User: The target is a DUF5753 domain-containing protein from the Terrabacteria group.

Target sequence: MASLSSLFVAGPGGVMTDEVGVVTGDLELCTELSDDGKLSAAVRYEGAEEWYAVTGGSCVLADPRDHEQVHSLLLGILHRPDG

Starting antibody Fv, numbered sequentially along each chain: VH: EVQLVESGGGLVQPGGSLRLSCAASGFDIDGATMNWVRQAPGKGLEWVGEITIKQLDDTTHYAESVKGRFTISRDDSKNSLYLQMNSLKTEDTAVYYCARLEYIAVSGSDGDNYYAPWGQGTTVTVSS VL: DIVMTQTPLSLSVTPGQPASISCKSSQSLEGIFGRNALNWVLQKPGQSPQRLIYEASNRDSGVPDRFSGSGSGTDFTLKISRVEAEDVGVYYCMQRKKPVTFGQGTKLEIK

In silico complex, binder last:
């Protein structure tokens, strides 16, 4: 298991999650790569302790070295700091 | 270091009301879903309800057996959780626990944050 | 609601012998990161419940390695490789994927 974590700001359209629906605002993204090559994404509110699964936020990586690039790509899509 | 302390239990007649308190220390309760769980004498554990994190607007959910009679609230300035119990019935007799039952931690960043504390419990007896 | 079924409901074990408790859920407990939202909780006589195992297989801090959890999806097992006198109490499985529910509890006694 390998994980990467980054802070970001979700805009009003937010991030859809399985547990609580759309979340917005100051968030943390975590991506985990399992030993069988499955990448999964979760978010939580900054300062909170609960993680929520990003809906549709998983895929299988053919090469584990791509994990960092996929994480960065997700941040680039999700980060919307303009209020 | 992480601690939950319940209080406010006692003897009450059917139809009465009682307010339970739970004081938290060592963590901020507004960042975690908090739960009330009860245990009737000689019985197993029964979930009563929850209050979600502040960013989810403190939304509450209740077991069907208590819905409409019990209300969970949180006072972030006192780091405290409350259970208001109205229209009490004899089947509400139990030890009541407050608890943080789970949050999911992330590898490498989460060593100290895997706490799932339970309080010591406070006894409510509903009897004529 | 997700129904949690424990077997056996009572277990009497000679000290030093193994013990095994089964927990089955009515729905899959696989959740975030493929982790199973299944905990084992121990309530020792006269005490409040304490978490023993989280995410099906991870021991809490201070839990002896004679305790092990396993399983995924709907079928989970708690094993004690060598039961000791201090292990007496009631063991509950619980799920947190939906509104929390508990198994009926398994009372462990020393024979």
């Amino acid at each position: 298991m390998a994980s990467l974590s980054s802070l970001f700001v979700a805009g009003p359209g937010g991030v859809m999650t399985d547990e609580v629906g759309v979340v917005t605002g100051d968030l943390e993204l975590c991506t985990e790569l399992s030993d069988d090559g499955k990448l999964s994404a979760a978010v939580r509110y900054e300062g909170a302790e609960e993680w929520y699964a990003v809906t549709g936020g998983s895929c299988v990586l053919a090469d584990p070295r791509d994990h960092e690039q996929v994480h960065s790509l997700l941040l680039g899509i999700l980060h919307r700091p303009d209020g | 270091e992480v601690q939950l302390v319940e209080s406010g239990g006692g003897l009450v007649q059917p139809g009465g009301s009682l307010r339970l308190s739970c004081a938290a220390s060592g963590f901020d309760i507004d960042g975690a879903t908090m739960n009330w769980v009860r245990q009737a004498p000689g019985k197993g554990l029964e979930w009563v309800g929850e209050i979600t994190i502040k960013q989810l607007d403190d939304t509450t959910h209740y077991a069907e057996s208590v819905k409409g009679r019990f209300t969970i609230s949180r006072d972030d300035s006192k780091n405290s959780l409350y259970l208001q119990m109205n229209s009490l019935k004899t089947e509400d007799t139990a030890v009541y626990y407050c608890a943080r039952l789970e949050y999911i931690a992330v590898s490498g960043s989460d060593g100290d944050n895997y706490y799932a504390p339970w309080g010591q419990g406070t006894t409510v007896t509903v009897s004529s | 609601d997700i129904v949690m079924t424990q077997t056996p409901l009572s277990l009497s074990v000679t000290p030093g012998q193994p013990a095994s408790i089964s927990c089955k859920s009515s729905q899959s407990l696989e959740g975030i990161f493929g982790r199973n939202a299944l905990n084992w909780v121990l309530q020792k006589p006269g005490q409040s419940p304490q978490r023993l195992i989280y995410e099906a297989s991870n021991r809490d801090s201070g839990v002896p390695d004679r305790f092990s959890g396993s399983g995924s999806g709907t079928d989970f097992t708690l094993k004690i490789s060598r039961v000791e006198a201090e292990d007496v109490g009631v063991y509950y499985c619980m799920q947190r994927k939906k509104p929390v529910t508990f198994g009926q509890g398994t009372k462990l006694e020393i024979k």

Advisor: Every structure and effect described here comes from computational prediction, not measurement.

User: Does VH I53T + VL F33L bind better or worse than the starting reference?

Advisor: Far worse; predicted binding drops sharply. In the reference, VH I53 rests against target Y45 and E50, while VL F33 covers target C30, E32, S40, A41 and A42. Both replacements remove nonpolar surface, a plausible cost, but the mutant cannot be placed reliably on the target.

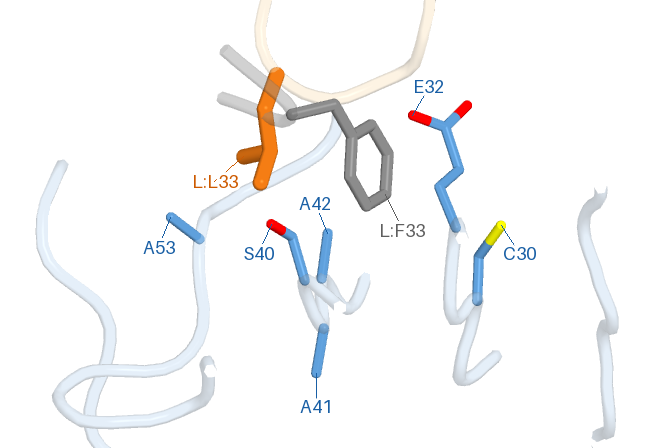
VL F33L near target C30, E32, S40 and A42, with the old side chain gray, the new one orange and target residues blue. These views use one predicted model apiece and draw its polar contacts as dashes; only those that persist from model to model count as bonds in the text.

User: Does binding rise after VH I104E + VL F33L?

Advisor: No, it is predicted to fall steeply, with no dependable binding geometry. VH I104 lies against target W51, where a charge may be unwelcome. VL F33L is common to both losses, but neither mutant isolates it.

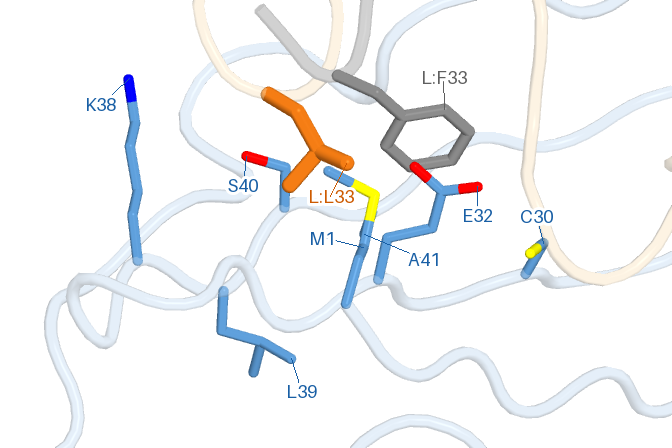
VL F33L with target C30, E32, K38 and S40.

User: Verdict on VH N113D + VL I32V?

Advisor: Beneficial in the prediction, so this becomes the reference. VH 113 has no lasting target contact before or after. The shorter VL V32 keeps target W51 and Y52 but gives up A42 and A53, and VL F33 loses target A41. These contacts do not explain the gain.

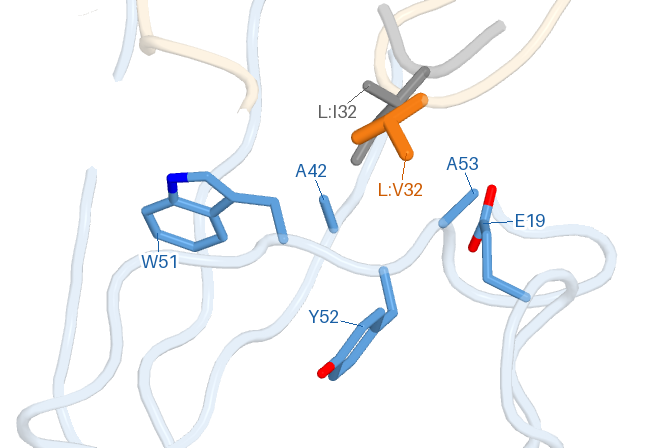
VL I32V with target A42, W51, Y52 and A53.

User: Does VH T33E + VH L56P damage the interface?

Advisor: Yes, predicted binding suffers badly. VH T33 hydrogen-bonds to target E50, whereas glutamate brings two negative charges together. Proline loses the packing of VH L56 against target V20 and Y45, and VH Q55 also stops packing against that tyrosine. Either replacement could contribute.

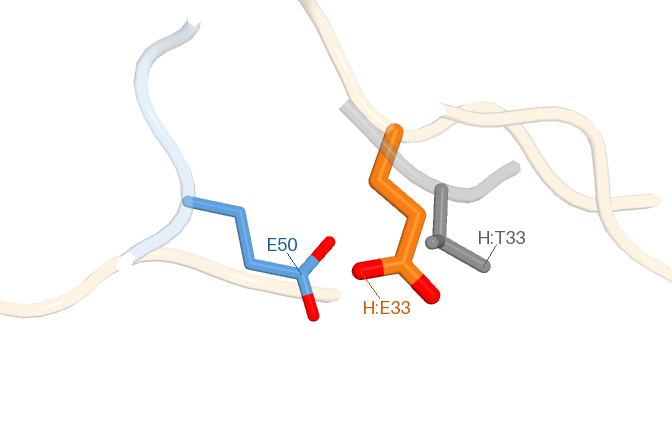
VH T33E with target E50.

User: Is VH L56F + VL F33V better or worse than the reference?

Advisor: Much worse, by prediction. The replacements enlarge the side chain facing target V20 and Y45 and remove the ring covering target C30, E32, S40, A42 and W51. Crowding or lost packing is plausible, but the mutant's placement is too uncertain to tell.

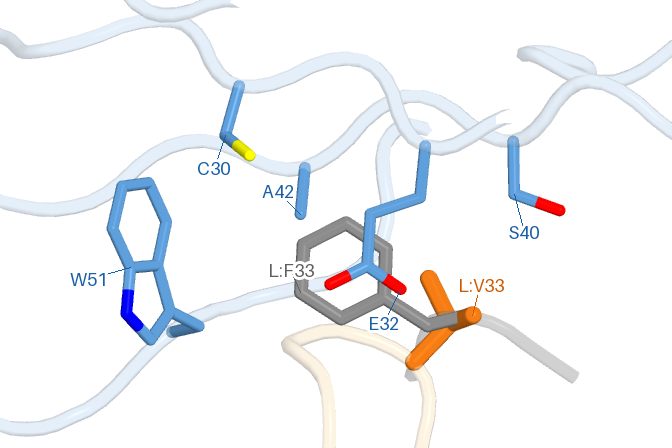
VL F33V with target C30, E32, S40, A42 and W51.

User: Determine whether binding rises after VH Q55Y + VL V32N.

Advisor: No, predicted binding falls. VH Y55 keeps the contact with target Y45 and the hydrogen bond to the E46 backbone, adding A48. VL N32 leaves target W51 and Y52 to hydrogen-bond with D18. The binder shifts, and VL F33 loses target C30, E32 and A42. A polar amide may suit the aromatic patch poorly.

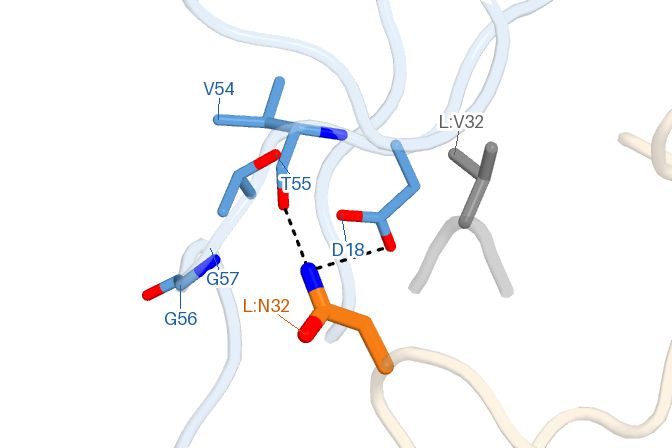
VL V32N with target D18, V54 and T55, the old binder overlaid on the new pose.

User: Verdict on VH R100S + VL K98R?

Advisor: Strongly detrimental as modelled, leaving no trustworthy pose. Serine cannot reproduce the salt bridge from VH R100 to target E49. VL K98 has no regular target contact, so the missing bridge is the likelier cause, though it is not tested alone.

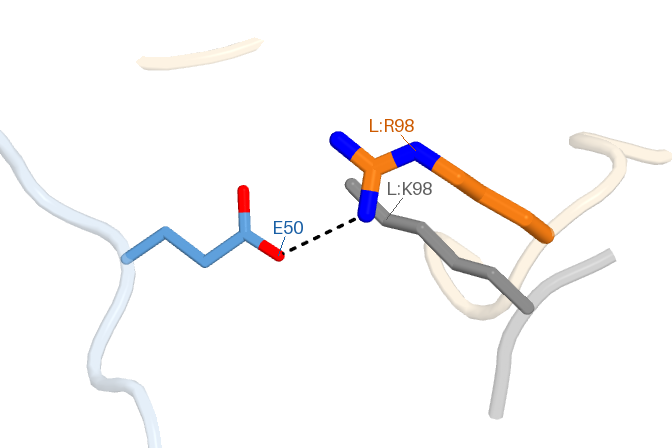
VL K98R with target E50.

User: Can you tell me whether VH A105V + VH V106P damages the interface?

Advisor: No, binding is expected to benefit, and this becomes the reference. VH A105 only grazes target E32, whereas valine packs against target W51. VH P106 retains target C30 and W51, and VH Y103 gains packing against target E49. Extra nonpolar contact and a stiffer CDR-H3 may both help.

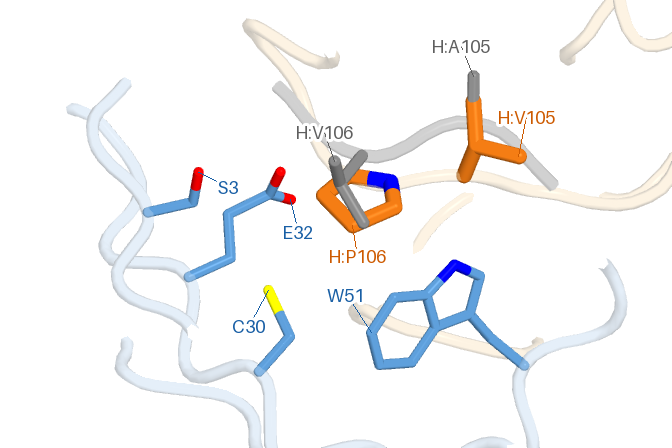
VH A105V + VH V106P with target S3, C30, E32 and W51.

User: Does VH Y103G + VH S107P bind better or worse?

Advisor: Worse; computed binding drops. Glycine removes VH Y103's hydrogen bond to target E49 and its packing against E49 and E50. VH S107 touches target M1 and hydrogen-bonds to S3 and E32. Proline, lacking both a hydroxyl and a backbone NH, instead meets target C30, which VH P106 loses.

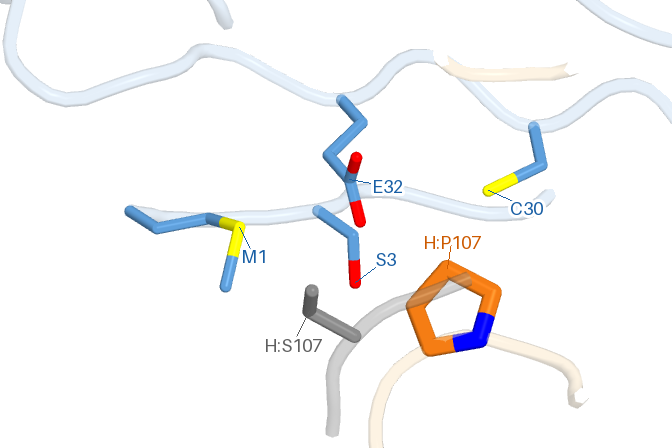
VH S107P with target M1, S3, C30 and E32.

User: Does binding rise after VH S107N + VL V32R?

Advisor: No, the prediction is a large fall. VH N107 keeps target M1 and the backbone hydrogen bonds to S3 and E32. VL R32, however, leaves target W51 and Y52 and merely brushes T55 as the binder moves. Arginine may be too long and polar for valine's place.

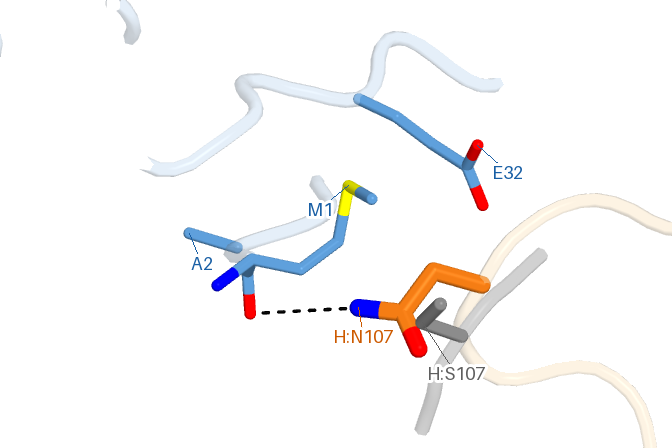
VH S107N with target M1, A2 and E32.

User: Verdict on VH T33E + VL V32I?

Advisor: Detrimental to predicted binding. VH E33 keeps a backbone hydrogen bond to target E50 and bonds to Y52, but brings like charge near E50. VL I32 retains target W51 and trades Y52 for E19 and A53, while VL F33 loses target W51. Repulsion and altered packing may both matter.

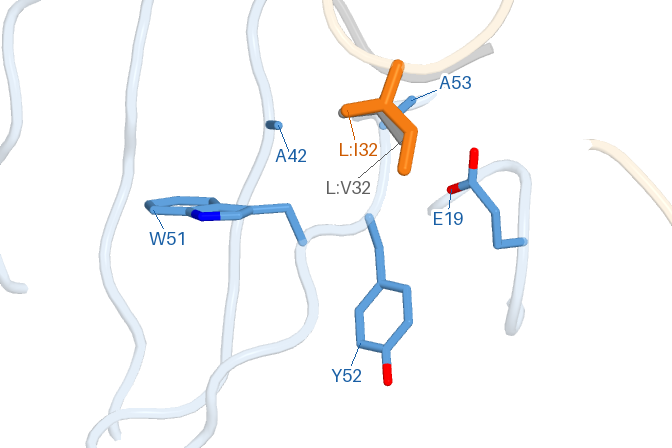
VL V32I with target E19, W51, Y52 and A53.

User: Does VH Y103N + VL F33Y harm the interface?

Advisor: Yes, modelled binding suffers greatly. VH N103 loses tyrosine's contacts with target E49 and E50, and VL Y33 leaves the patch around target C30 for T55 and G56. The binder shifts, breaking the salt bridges from VH R100 to target E49 and VL E30 to target K38. The phenylalanine site may not accommodate a hydroxyl.

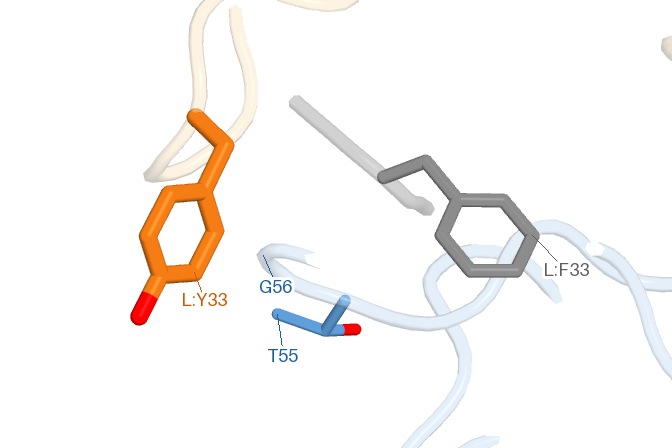
VL F33Y with target T55 and G56, the old binder overlaid on the new pose.

User: I'm considering ordering VH G31F + VH T33E. Better or worse?

Advisor: Neither; predicted binding is about the same, and the reference stays. VH F31 keeps the backbone hydrogen bond with target E49 and adds packing against G47 and A48. VH E33 exchanges hydrogen bonds to target E50 for a close approach of like charges. The new packing may offset that cost.

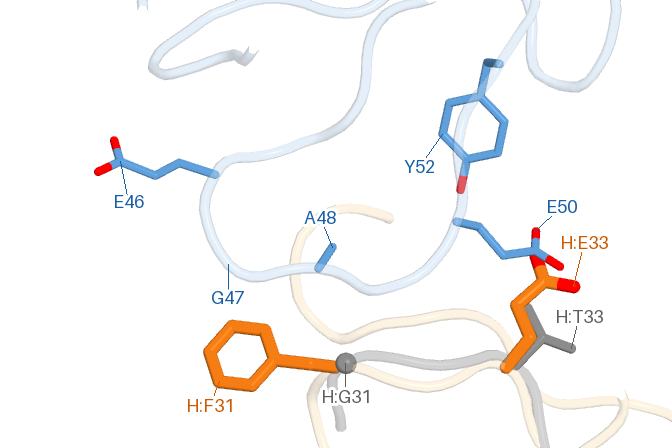
VH G31F + VH T33E with target G47, A48 and E50.

User: Determine whether binding rises after VH T52N + VH Y103G.

Advisor: No, it stays flat in the prediction, so the reference is unchanged. Neither residue at VH 52 consistently touches the target. VH G103 loses target E49 and E50, but VL R96 gains a salt bridge to target E50, perhaps compensating. This tolerance points toward VH S107P as the cause of the earlier loss involving VH Y103G.

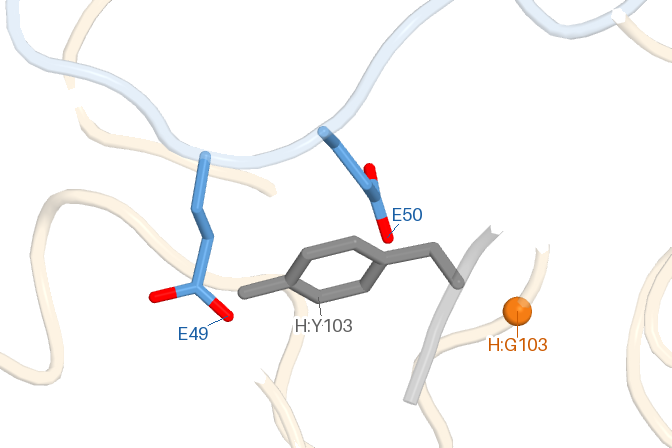
VH Y103G with target E49 and E50.

User: Verdict on VH Y114R + VL V32R?

Advisor: Highly detrimental, as computed. VH Y114 packs against target E49, which arginine scarcely reaches despite its opposite charge. VL R32 again leaves target W51 and Y52, the binder shifts, and VH Q55 loses its bond to the target E46 backbone. The repeated shift implicates VL V32R without isolating it.

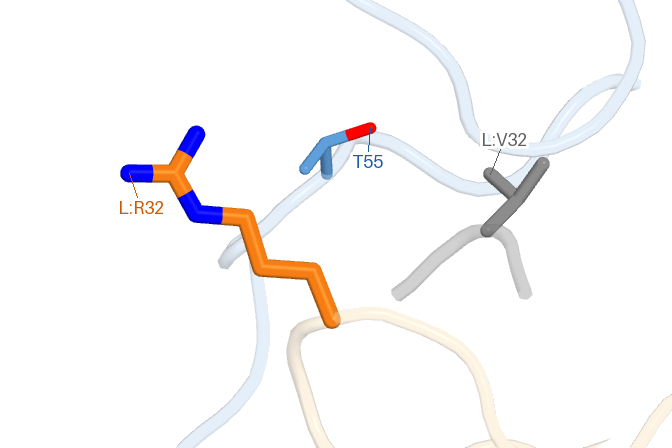
VL V32R with target T55, the old binder overlaid on the new pose.

User: Which design is best overall?

Advisor: The one carrying VH A105V + VH V106P + VH N113D + VL I32V. It is predicted to bind far better than the start, with a confidently modelled interface.

Its sequence: VH: EVQLVESGGGLVQPGGSLRLSCAASGFDIDGATMNWVRQAPGKGLEWVGEITIKQLDDTTHYAESVKGRFTISRDDSKNSLYLQMNSLKTEDTAVYYCARLEYIVPSGSDGDDYYAPWGQGTTVTVSS VL: DIVMTQTPLSLSVTPGQPASISCKSSQSLEGVFGRNALNWVLQKPGQSPQRLIYEASNRDSGVPDRFSGSGSGTDFTLKISRVEAEDVGVYYCMQRKKPVTFGQGTKLEIK

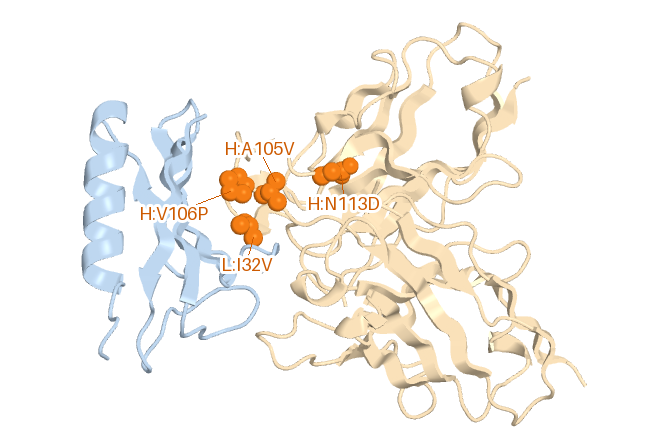
The final complex, with the target pale blue, the binder pale orange and side chains that differ from the start as orange spheres.

User: What does this target want from a binder?

Advisor: The predictions favor nonpolar coverage around target W51 and C30: valine at VL 32, phenylalanine at VL 33, and valine and proline at VH 105 and 106. VH I53, Q55 and L56 cover a second patch at target Y45.

They also favor polar partners around these patches. VH R100, VL R35 and VL E30 form salt bridges with target E49, E32 and K38, respectively. Small hydroxyl-bearing residues supply hydrogen bonds, from VH T33 to target E50 and from VH S107 to target S3 and E32. VH 31 bonds to target E49 through its backbone and, like VH 103, tolerates change in one pairing.

The predictions argue against replacing VL F33 or VH R100, placing polar or charged residues at VL 32, introducing proline at VH 56 or 107, and putting an uncompensated acid beside target E50. Because every mutant pairs two replacements, these single-position preferences remain inferences.